# Designing a minibinder for Bilophila HypC/HupF

The target is the hydrogenase assembly chaperone HypC/HupF from Bilophila, or possibly one domain of it.

Target sequence: MCLAIPAKVIEKSDDGMLKATVGNGPTCLTVSGILLPEEVEIGDYIIIHAGFAMHKMEKTEAEESLRLFRELAQATGQEATF

Starting binder, a helical protein of 83 residues: SRREMRIFRHGVLPFAIRVAKEHGDTRAAAEYASILSKAKNGELSNREVNEHLIKIMKEGQNDPNPDHREMFRLLEERFKQLQ

Backbone model:
């Protein structure tokens, strides 16, 4: 199962690109917002697929999803050691 | 709007380039990169760019990867809304 990764919008560009971060990591993703049905603001969470923001996610839902993603990464690392 | 169409062009072409590279189609990847460069430099009219985008999106809906097909379908649907 492929998990959709929520990202937090930190910048909006005139060309419709969004800059967003995942968790507290240093990685920033630049994605197109053209498929979003609604405007997003800095601080909003979005679901990214194929270089596009697909939809907005509520903050508490996004934070829970990131927690589950981190737990999955830990479990995968444990599995990789056996 | 004019801003929305600019955003659309700069979102679709990078995606199409990634798909072409994923298939090992280096000729298509180079062609799409050239179109993107010319669009950024003002060397193509809006009509010319839109003709390229329509062709790319329609061909992408025949891509062997169903996820790619759905993405190109969504992009074409959005393109029609922005006309």
């Amino acid at each position: 199962m492929c998990l959709a990764i929520p990202a937090k919008v930190i910048e909006k560009s005139d060309d419709g690109m969004l800059k967003a971060t995942v968790g507290n990591g240093p990685t920033c993703l630049t994605v197109s917002g053209i498929l979003l049905p609604e405007e997003v603001e800095i601080g909003d969470y979005i679901i990214i697929h194929a270089g596009f923001a697909m939809h907005k996610m509520e903050k508490t839902e996004a934070e829970e999803s990131l927690r589950l993603f981190r737990e999955l990464a830990q479990a995968t690392g444990q599995e990789a050691t056996f | 709007s004019r801003r929305e169409m600019r955003i659309f062009r700069h979102g679709v072409l990078p995606f199409a380039i990634r798909v072409a590279k994923e298939h090992g189609d280096t000729r298509a990847a180079a062609e799409y990169a050239s179109i993107l460069s010319k669009a950024k430099n003002g060397e193509l009219s809006n009509r010319e760019v839109n003709e390229h985008l329509i062709k790319i999106m329609k061909e992408g809906q025949n891509d062997p990867n169903p996820d790619h097909r759905e993405m190109f379908r969504l992009l074409e649907e959005r393109f029609k809304q922005l006309q």

The target's site combines nonpolar residues (Ile34, Leu35, Ala50, Phe52, Met54) with His49 and acidic loops around Asp14 and Glu39. Binder helices 1 and 4 face it.

All structures and outcomes here are computed, and none comes from an assay. Each candidate carries replacements in the binder and is compared with the incumbent, the best design so far.

## Ile7→Phe/Leu75→His

Q: Ile7 rests on target Asp15, Gly16 and Ile34, and Leu75 on target Leu35 and Phe52. What's the verdict on replacing both?

A: Very unfavourable, with much weaker predicted binding and no reliable pose. Phenylalanine may be too bulky, or histidine too polar for its greasy neighbours.

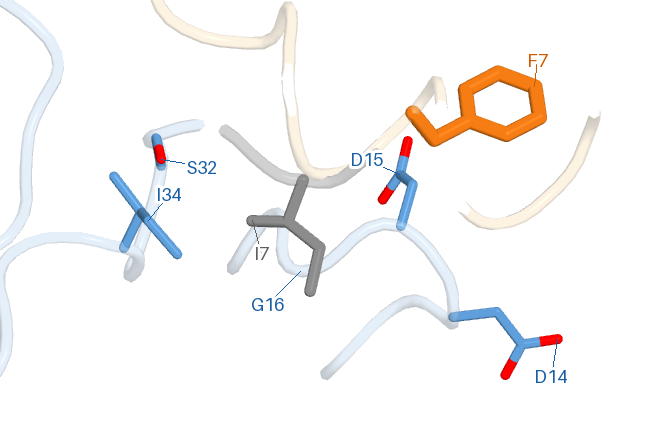
Ile7→Phe, laid onto the earlier pose near target Asp15, Gly16 and Ile34, with the old side chain gray, the new orange and target residues blue. Throughout, dashed lines are the polar contacts of just the one model drawn; the description keeps to bonds found in a majority of the models.

## Met71→Ser/Leu74→Trp/Leu75→Met

Q: Met71 lies against target His49, Ala50, Phe52 and Met54, Leu74 grazes Leu35 and Met54, and Leu75 meets Leu35 and Phe52. Is this candidate better, worse or a tie?

A: Predicted far worse, with no dependable placement. Serine probably leaves a nonpolar patch uncovered, and tryptophan may crowd it.

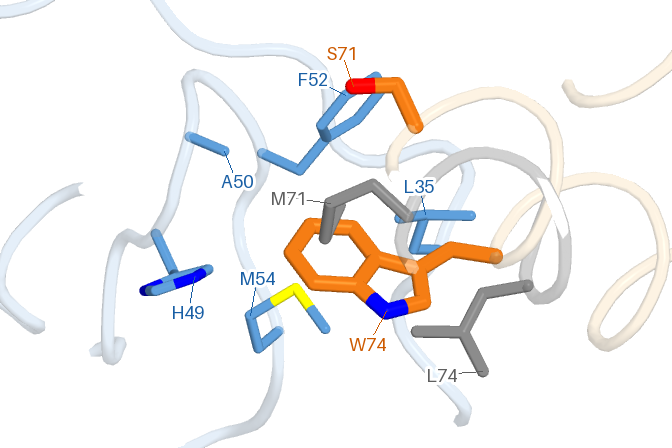
Met71→Ser/Leu74→Trp beside target Leu35, Phe52 and Met54.

## Arg78→Ile/Leu82→Tyr

Q: Arg78 hydrogen-bonds to the target's Ile34 backbone and leans on Leu35, while Leu82 touches Ile34. Would ordering this candidate give me a better binder?

A: No, a much worse one is expected, and its pose is uncertain. Isoleucine cannot make arginine's side-chain hydrogen bond, though tyrosine could share the blame.

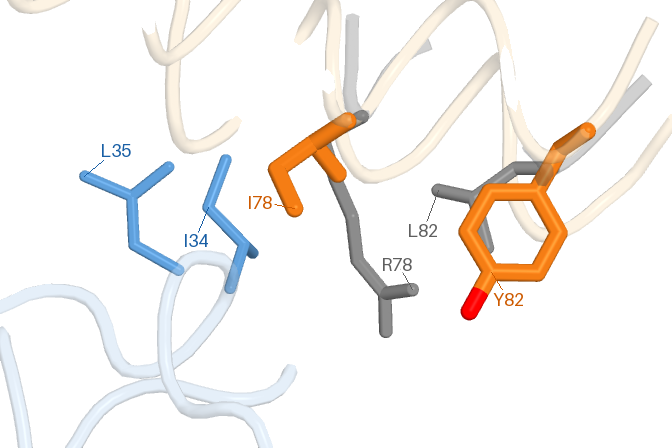
Arg78→Ile/Leu82→Tyr beside target Ile34 and Leu35.

## Arg3→Tyr/Arg6→Lys

Q: Arg3 hydrogen-bonds to the backbone of target Asp14, which Arg6 only brushes. Could you please say whether these replacements are favourable?

A: They are predicted to be neutral, so the incumbent stays. Tyr3 keeps the bond and rests against Asp14, while Lys6 brushes target Asp15. Tyrosine seems an adequate substitute donor.

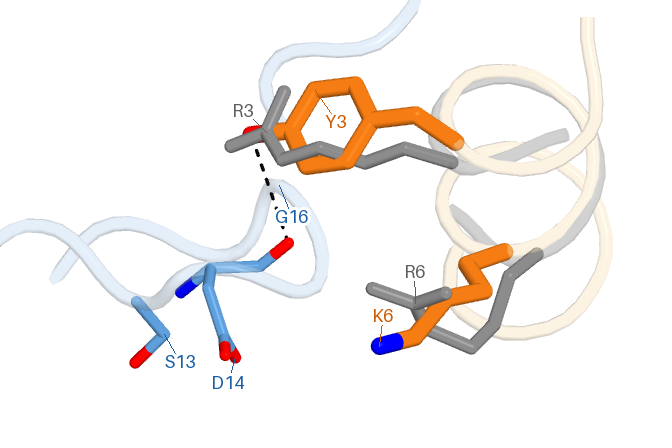
Arg3→Tyr/Arg6→Lys near target Ser13, Asp14 and Gly16.

## Ile7→Gln/Leu75→Ala/Leu82→Phe

Q: Ile7 and Leu82 both touch target Ile34, and Leu75 covers Leu35 and Phe52. Tell me plainly: does this candidate help or harm?

A: It greatly harms predicted binding, and no trustworthy pose emerges. Polar glutamine and small alanine plausibly strip away nonpolar contact.

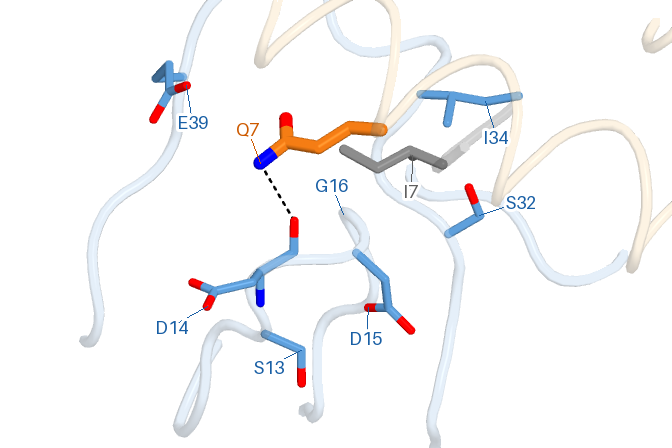
Ile7→Gln near target Asp15, Gly16 and Ile34.

## Asn50→Asp/Met71→Ile

Q: Asn50, on helix 3, has no lasting target contact, while Met71 spans target His49, Ala50, Phe52 and Met54. What's the verdict?

A: Favourable: predicted binding improves, and this becomes the incumbent. Asp50 stays clear, and Ile71 keeps those partners except His49. Leu74 now meets target Leu35, Leu75 reaches Ile34, and Arg78 bonds to the Leu36 backbone. Ile7 loses target Gly16 and Ile34, and Phe15 loses Ala50. Compact isoleucine may seat helix 4 better, but neither replacement is tested alone.

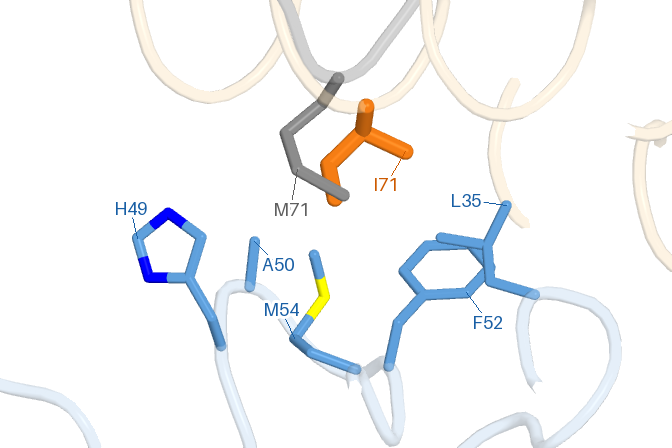
Met71→Ile among target His49, Ala50, Phe52 and Met54.

## Arg3→Ile/Gly11→Asp/Ile71→Ala

Q: Arg3 now forms a salt bridge with target Glu39, Gly11 skims Ile34, and Ile71 covers Ala50, Phe52 and Met54. Better, worse or tie?

A: Far worse in the prediction, without a credible pose. Likely costs are the lost salt bridge, a charge beside target Ile34, and a gap at binder position 71.

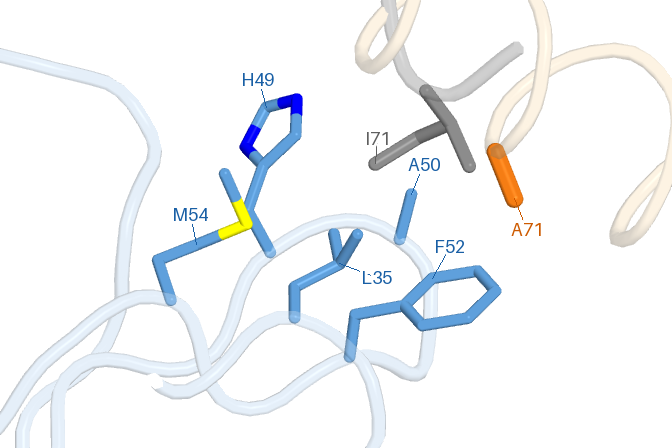
Ile71→Ala facing target Ala50, Phe52 and Met54.

## Glu4→Arg/Ser34→Glu

Q: Neither of these binder residues touches the target consistently. Would ordering this candidate get me a better binder?

A: No, an equivalent one is expected, and the incumbent stays. Arg4 bonds to the target's Leu36 and Pro37 backbone and lies against Glu38, Arg78 adds contact with Leu35 and Pro37, and Glu34 stays clear. These additions bring no evident gain, perhaps because exposed hydrogen bonds compete with water.

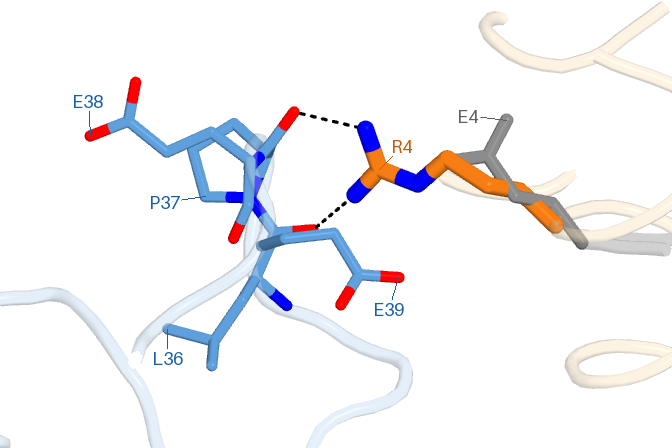
Glu4→Arg beside target Leu36, Pro37, Glu38 and Glu39.

## Leu74→Val/Arg78→Gln

Q: Leu74 sits against target Leu35, and Arg78 bonds to the Leu36 backbone. Might I ask whether replacing them is favourable?

A: No, it is computed to be strongly unfavourable, leaving the pose unresolved. Both new side chains are shorter and may not reach the target loop.

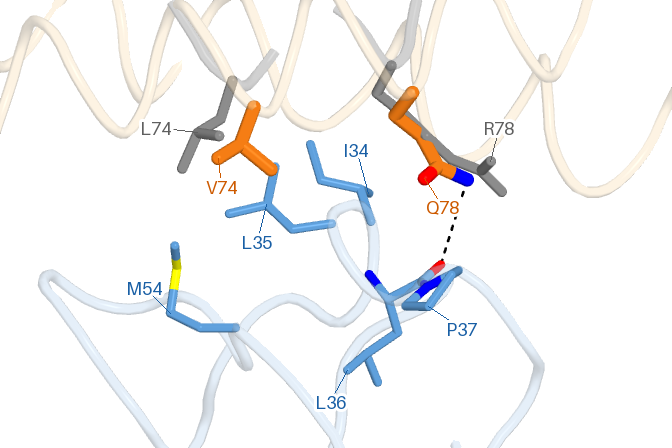
Leu74→Val/Arg78→Gln near target Leu35, Leu36 and Pro37.

## Gly11→Gln/Leu74→Phe/Arg78→Ile

Q: Gly11 skims target Ile34, Leu74 meets Leu35, and Arg78 bonds to the Leu36 backbone. Plainly, does this help or harm?

A: It harms predicted binding severely, with no convincing pose. Added bulk at 11 and 74 may crowd the interface, while isoleucine forfeits the hydrogen bond.

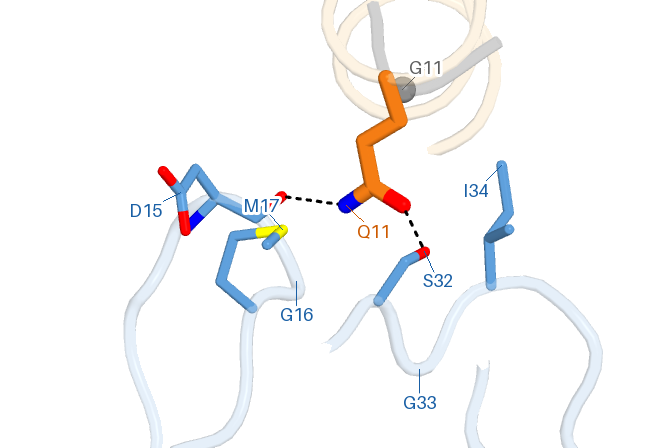
Gly11→Gln near target Gly16, Gly33 and Ile34.

## Arg2→Asn/Arg27→Lys/Asn46→Asp

Q: None of these three holds a steady target contact. What's the verdict?

A: Neutral. Predicted binding is about unchanged, and the incumbent remains. The new residues also stay off the target, which probably explains the tolerance, although Ile7 loses target Asp15.

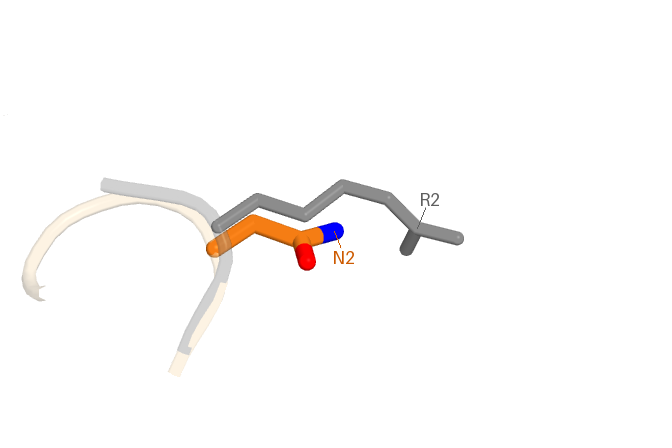
Arg2→Asn, with no target residue close enough to draw.

## Met5→Leu/Val12→Ile/Leu74→Met

Q: Met5 has no regular target partner, Val12 grazes target Ile34, and Leu74 rests on Leu35. Better, worse or tie?

A: Worse, as modelled. Leu5 stays clear, Ile12 still grazes Ile34, and Met74 touches both Leu35 and Met54 of the target. The contacts do not explain the decline.

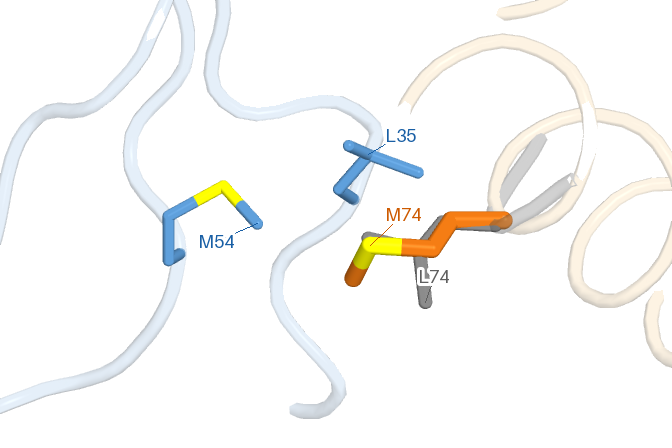
Leu74→Met beside target Leu35 and Met54.

## Phe8→Tyr/Arg18→His

Q: Phe8 presses on target Ile34, and Arg18 bonds to the Ala50 backbone. Would I get a better binder by ordering this?

A: No, a worse one is predicted. Tyr8 keeps its contact and Arg78 gains a bond to the target's Ile34 backbone, but His18 has no steady partner. Histidine may be too short to stand in for arginine.

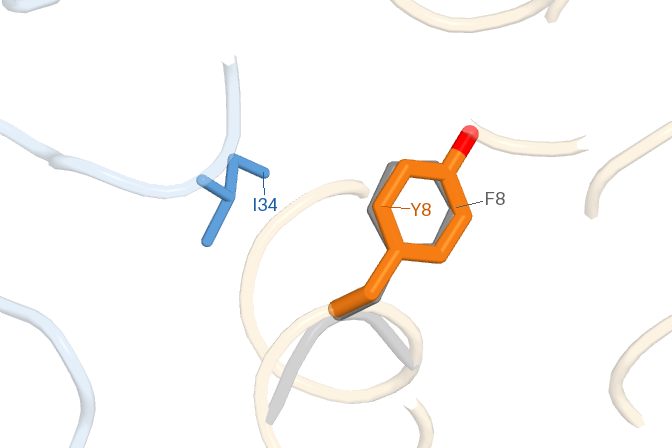
Phe8→Tyr beside target Ile34.

## Arg3→Gln/Arg18→Ser/Arg78→Tyr

Q: These arginines engage target Glu39, the Ala50 backbone and the Leu36 backbone, respectively. Sorry to trouble you, but is replacing them favourable?

A: No, the prediction is highly unfavourable, with no settled pose. Removing these long, charged donors together probably leaves the binder poorly anchored.

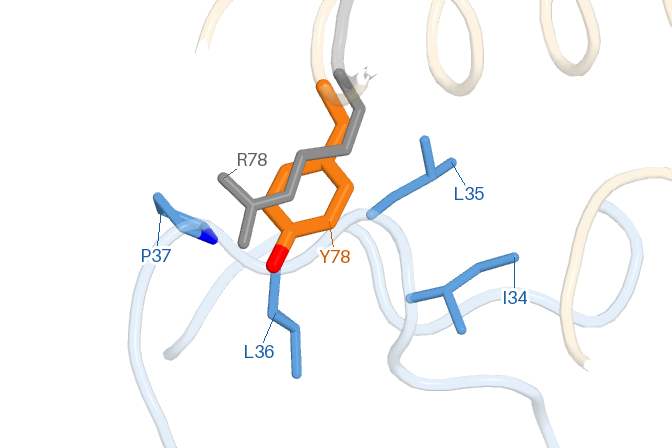
Arg78→Tyr, laid onto the earlier pose near target Leu35, Leu36 and Pro37.

## His10→Asn/Phe15→Tyr/Ile71→Met

Q: His10 lacks a steady contact, Phe15 meets target Phe52, and Ile71 covers Ala50, Phe52 and Met54. Put plainly, does this help or harm?

A: It harms computed binding. Asn10 stays clear, and Tyr15 and Met71 keep the old partners. Some starting contacts return: Ile7 with target Gly16, Leu75 with Phe52, and Arg78 with the Ile34 backbone. This fits a preference for isoleucine at 71, without isolating it.

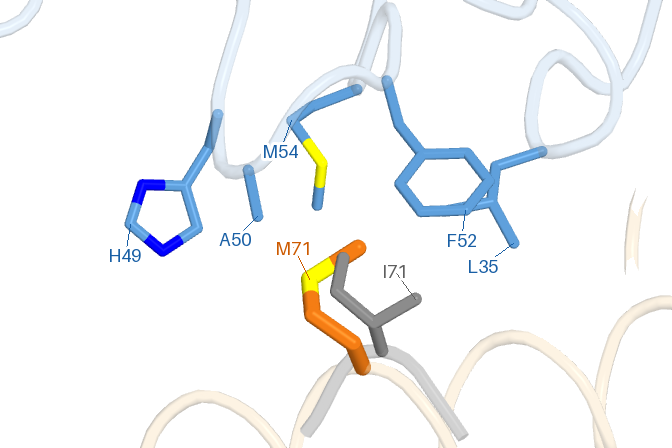
Ile71→Met among target Ala50, Phe52 and Met54.

## Glu4→Arg/His10→Arg/Pro14→Arg

Q: None of these helix 1 residues has a lasting target contact. What's the verdict?

A: Favourable: predicted binding improves, making this the incumbent. Arg4 brushes target Pro37, Glu38 and Glu39, Arg14 brushes Asp15, and Arg10 stays clear. Glu70 gains a hydrogen bond to target His49, and Arg78 rests on Pro37 and bonds to its backbone. Positive charge may suit the acidic loops, and removing proline may steady the helix. Glu4→Arg appeared earlier in a tie, so it cannot simply take the credit.

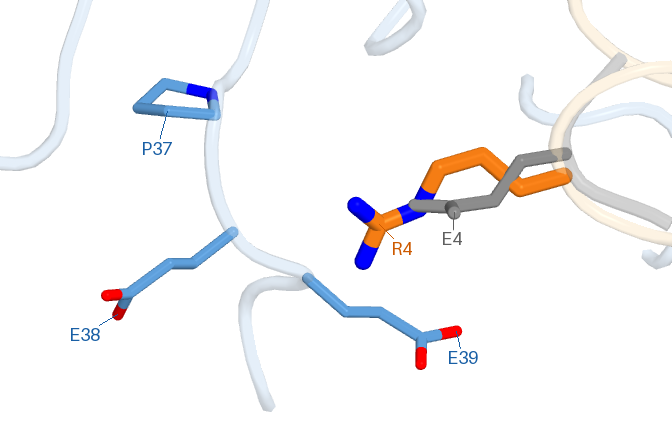
Glu4→Arg near target Pro37, Glu38 and Glu39.

## Arg4→Val/Asp67→Tyr

Q: Arg4 lightly touches the target's Pro37–Glu39 stretch, and Asp67 hydrogen-bonds to target His49. Better, worse or tie?

A: Predicted worse. Val4 loses touch, Tyr67 lies against His49 without the bond, and Arg78 loses its bond to the target's Pro37 backbone. A ring seems a poor exchange for the carboxylate, though the lost positive charge may also matter.

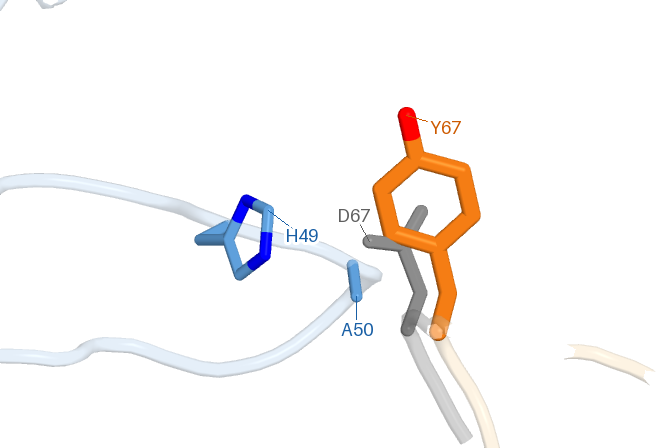
Asp67→Tyr beside target His49 and Ala50.

## Phe15→Ile/Asp67→His

Q: Phe15 sits on target Phe52, and Asp67 bonds to His49. Would ordering this candidate give me a better binder?

A: No, a far worse one is expected. Ile15 still meets Phe52 and Ile7 regains target Gly16, but His67 has no steady partner. Glu70 also loses target His49, and Ile71 loses Ala50 and Met54, suggesting that this end of helix 4 loosens.

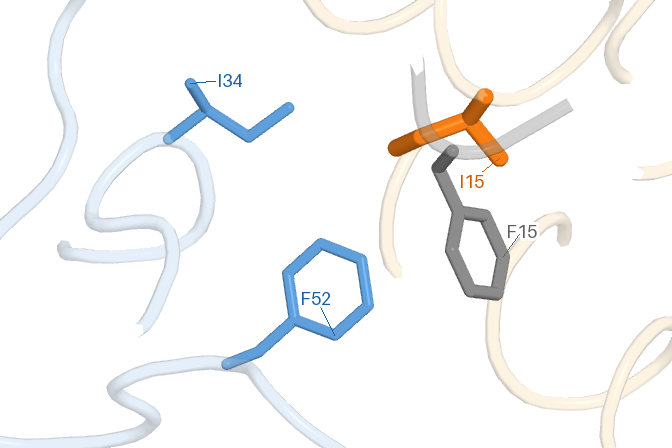
Phe15→Ile near target Ile34 and Phe52.

## The resulting design

The best design carries Glu4→Arg/His10→Arg/Pro14→Arg/Asn50→Asp/Met71→Ile. It is predicted to bind far better than the start, with a confidently modelled interface.

Final sequence: SRRRMRIFRRGVLRFAIRVAKEHGDTRAAAEYASILSKAKNGELSNREVDEHLIKIMKEGQNDPNPDHREIFRLLEERFKQLQ

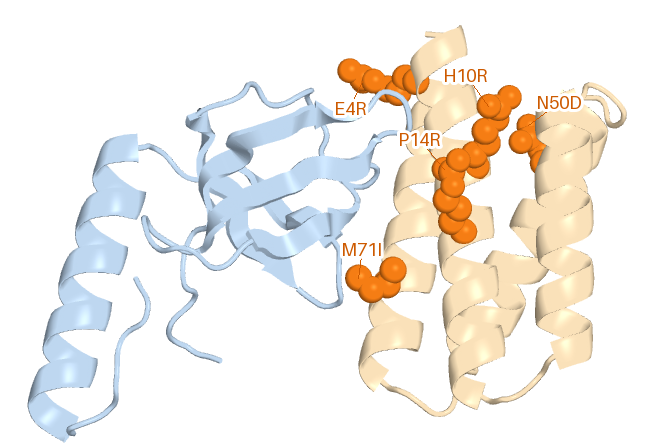
The final complex, with the target pale blue, the binder pale orange and side chains that differ from the start as orange spheres.

## What this target wants

The predictions favour a nonpolar centre of moderate-sized side chains on helix 4: Ile71 on target Ala50, Phe52 and Met54, with Leu74 and Leu75 around target Leu35 and Ile34. From helix 1, Ile7 meets target Asp15, and the rings of Phe8 and Phe15 meet target Ile34 and Phe52.

Around that centre, they favour acidic Asp67 and Glu70 for target His49, a long donor such as Arg78 for the target's Leu36–Pro37 backbone, and a positive helix 1 near the acidic loops, with Arg3 pairing with target Glu39.

They disfavour small or polar residues at 71 and 75, a side chain at Gly11, and replacing Asp67, Leu74, Arg78 or probably Arg18. Because replacements always came in groups, each of these preferences remains an inference.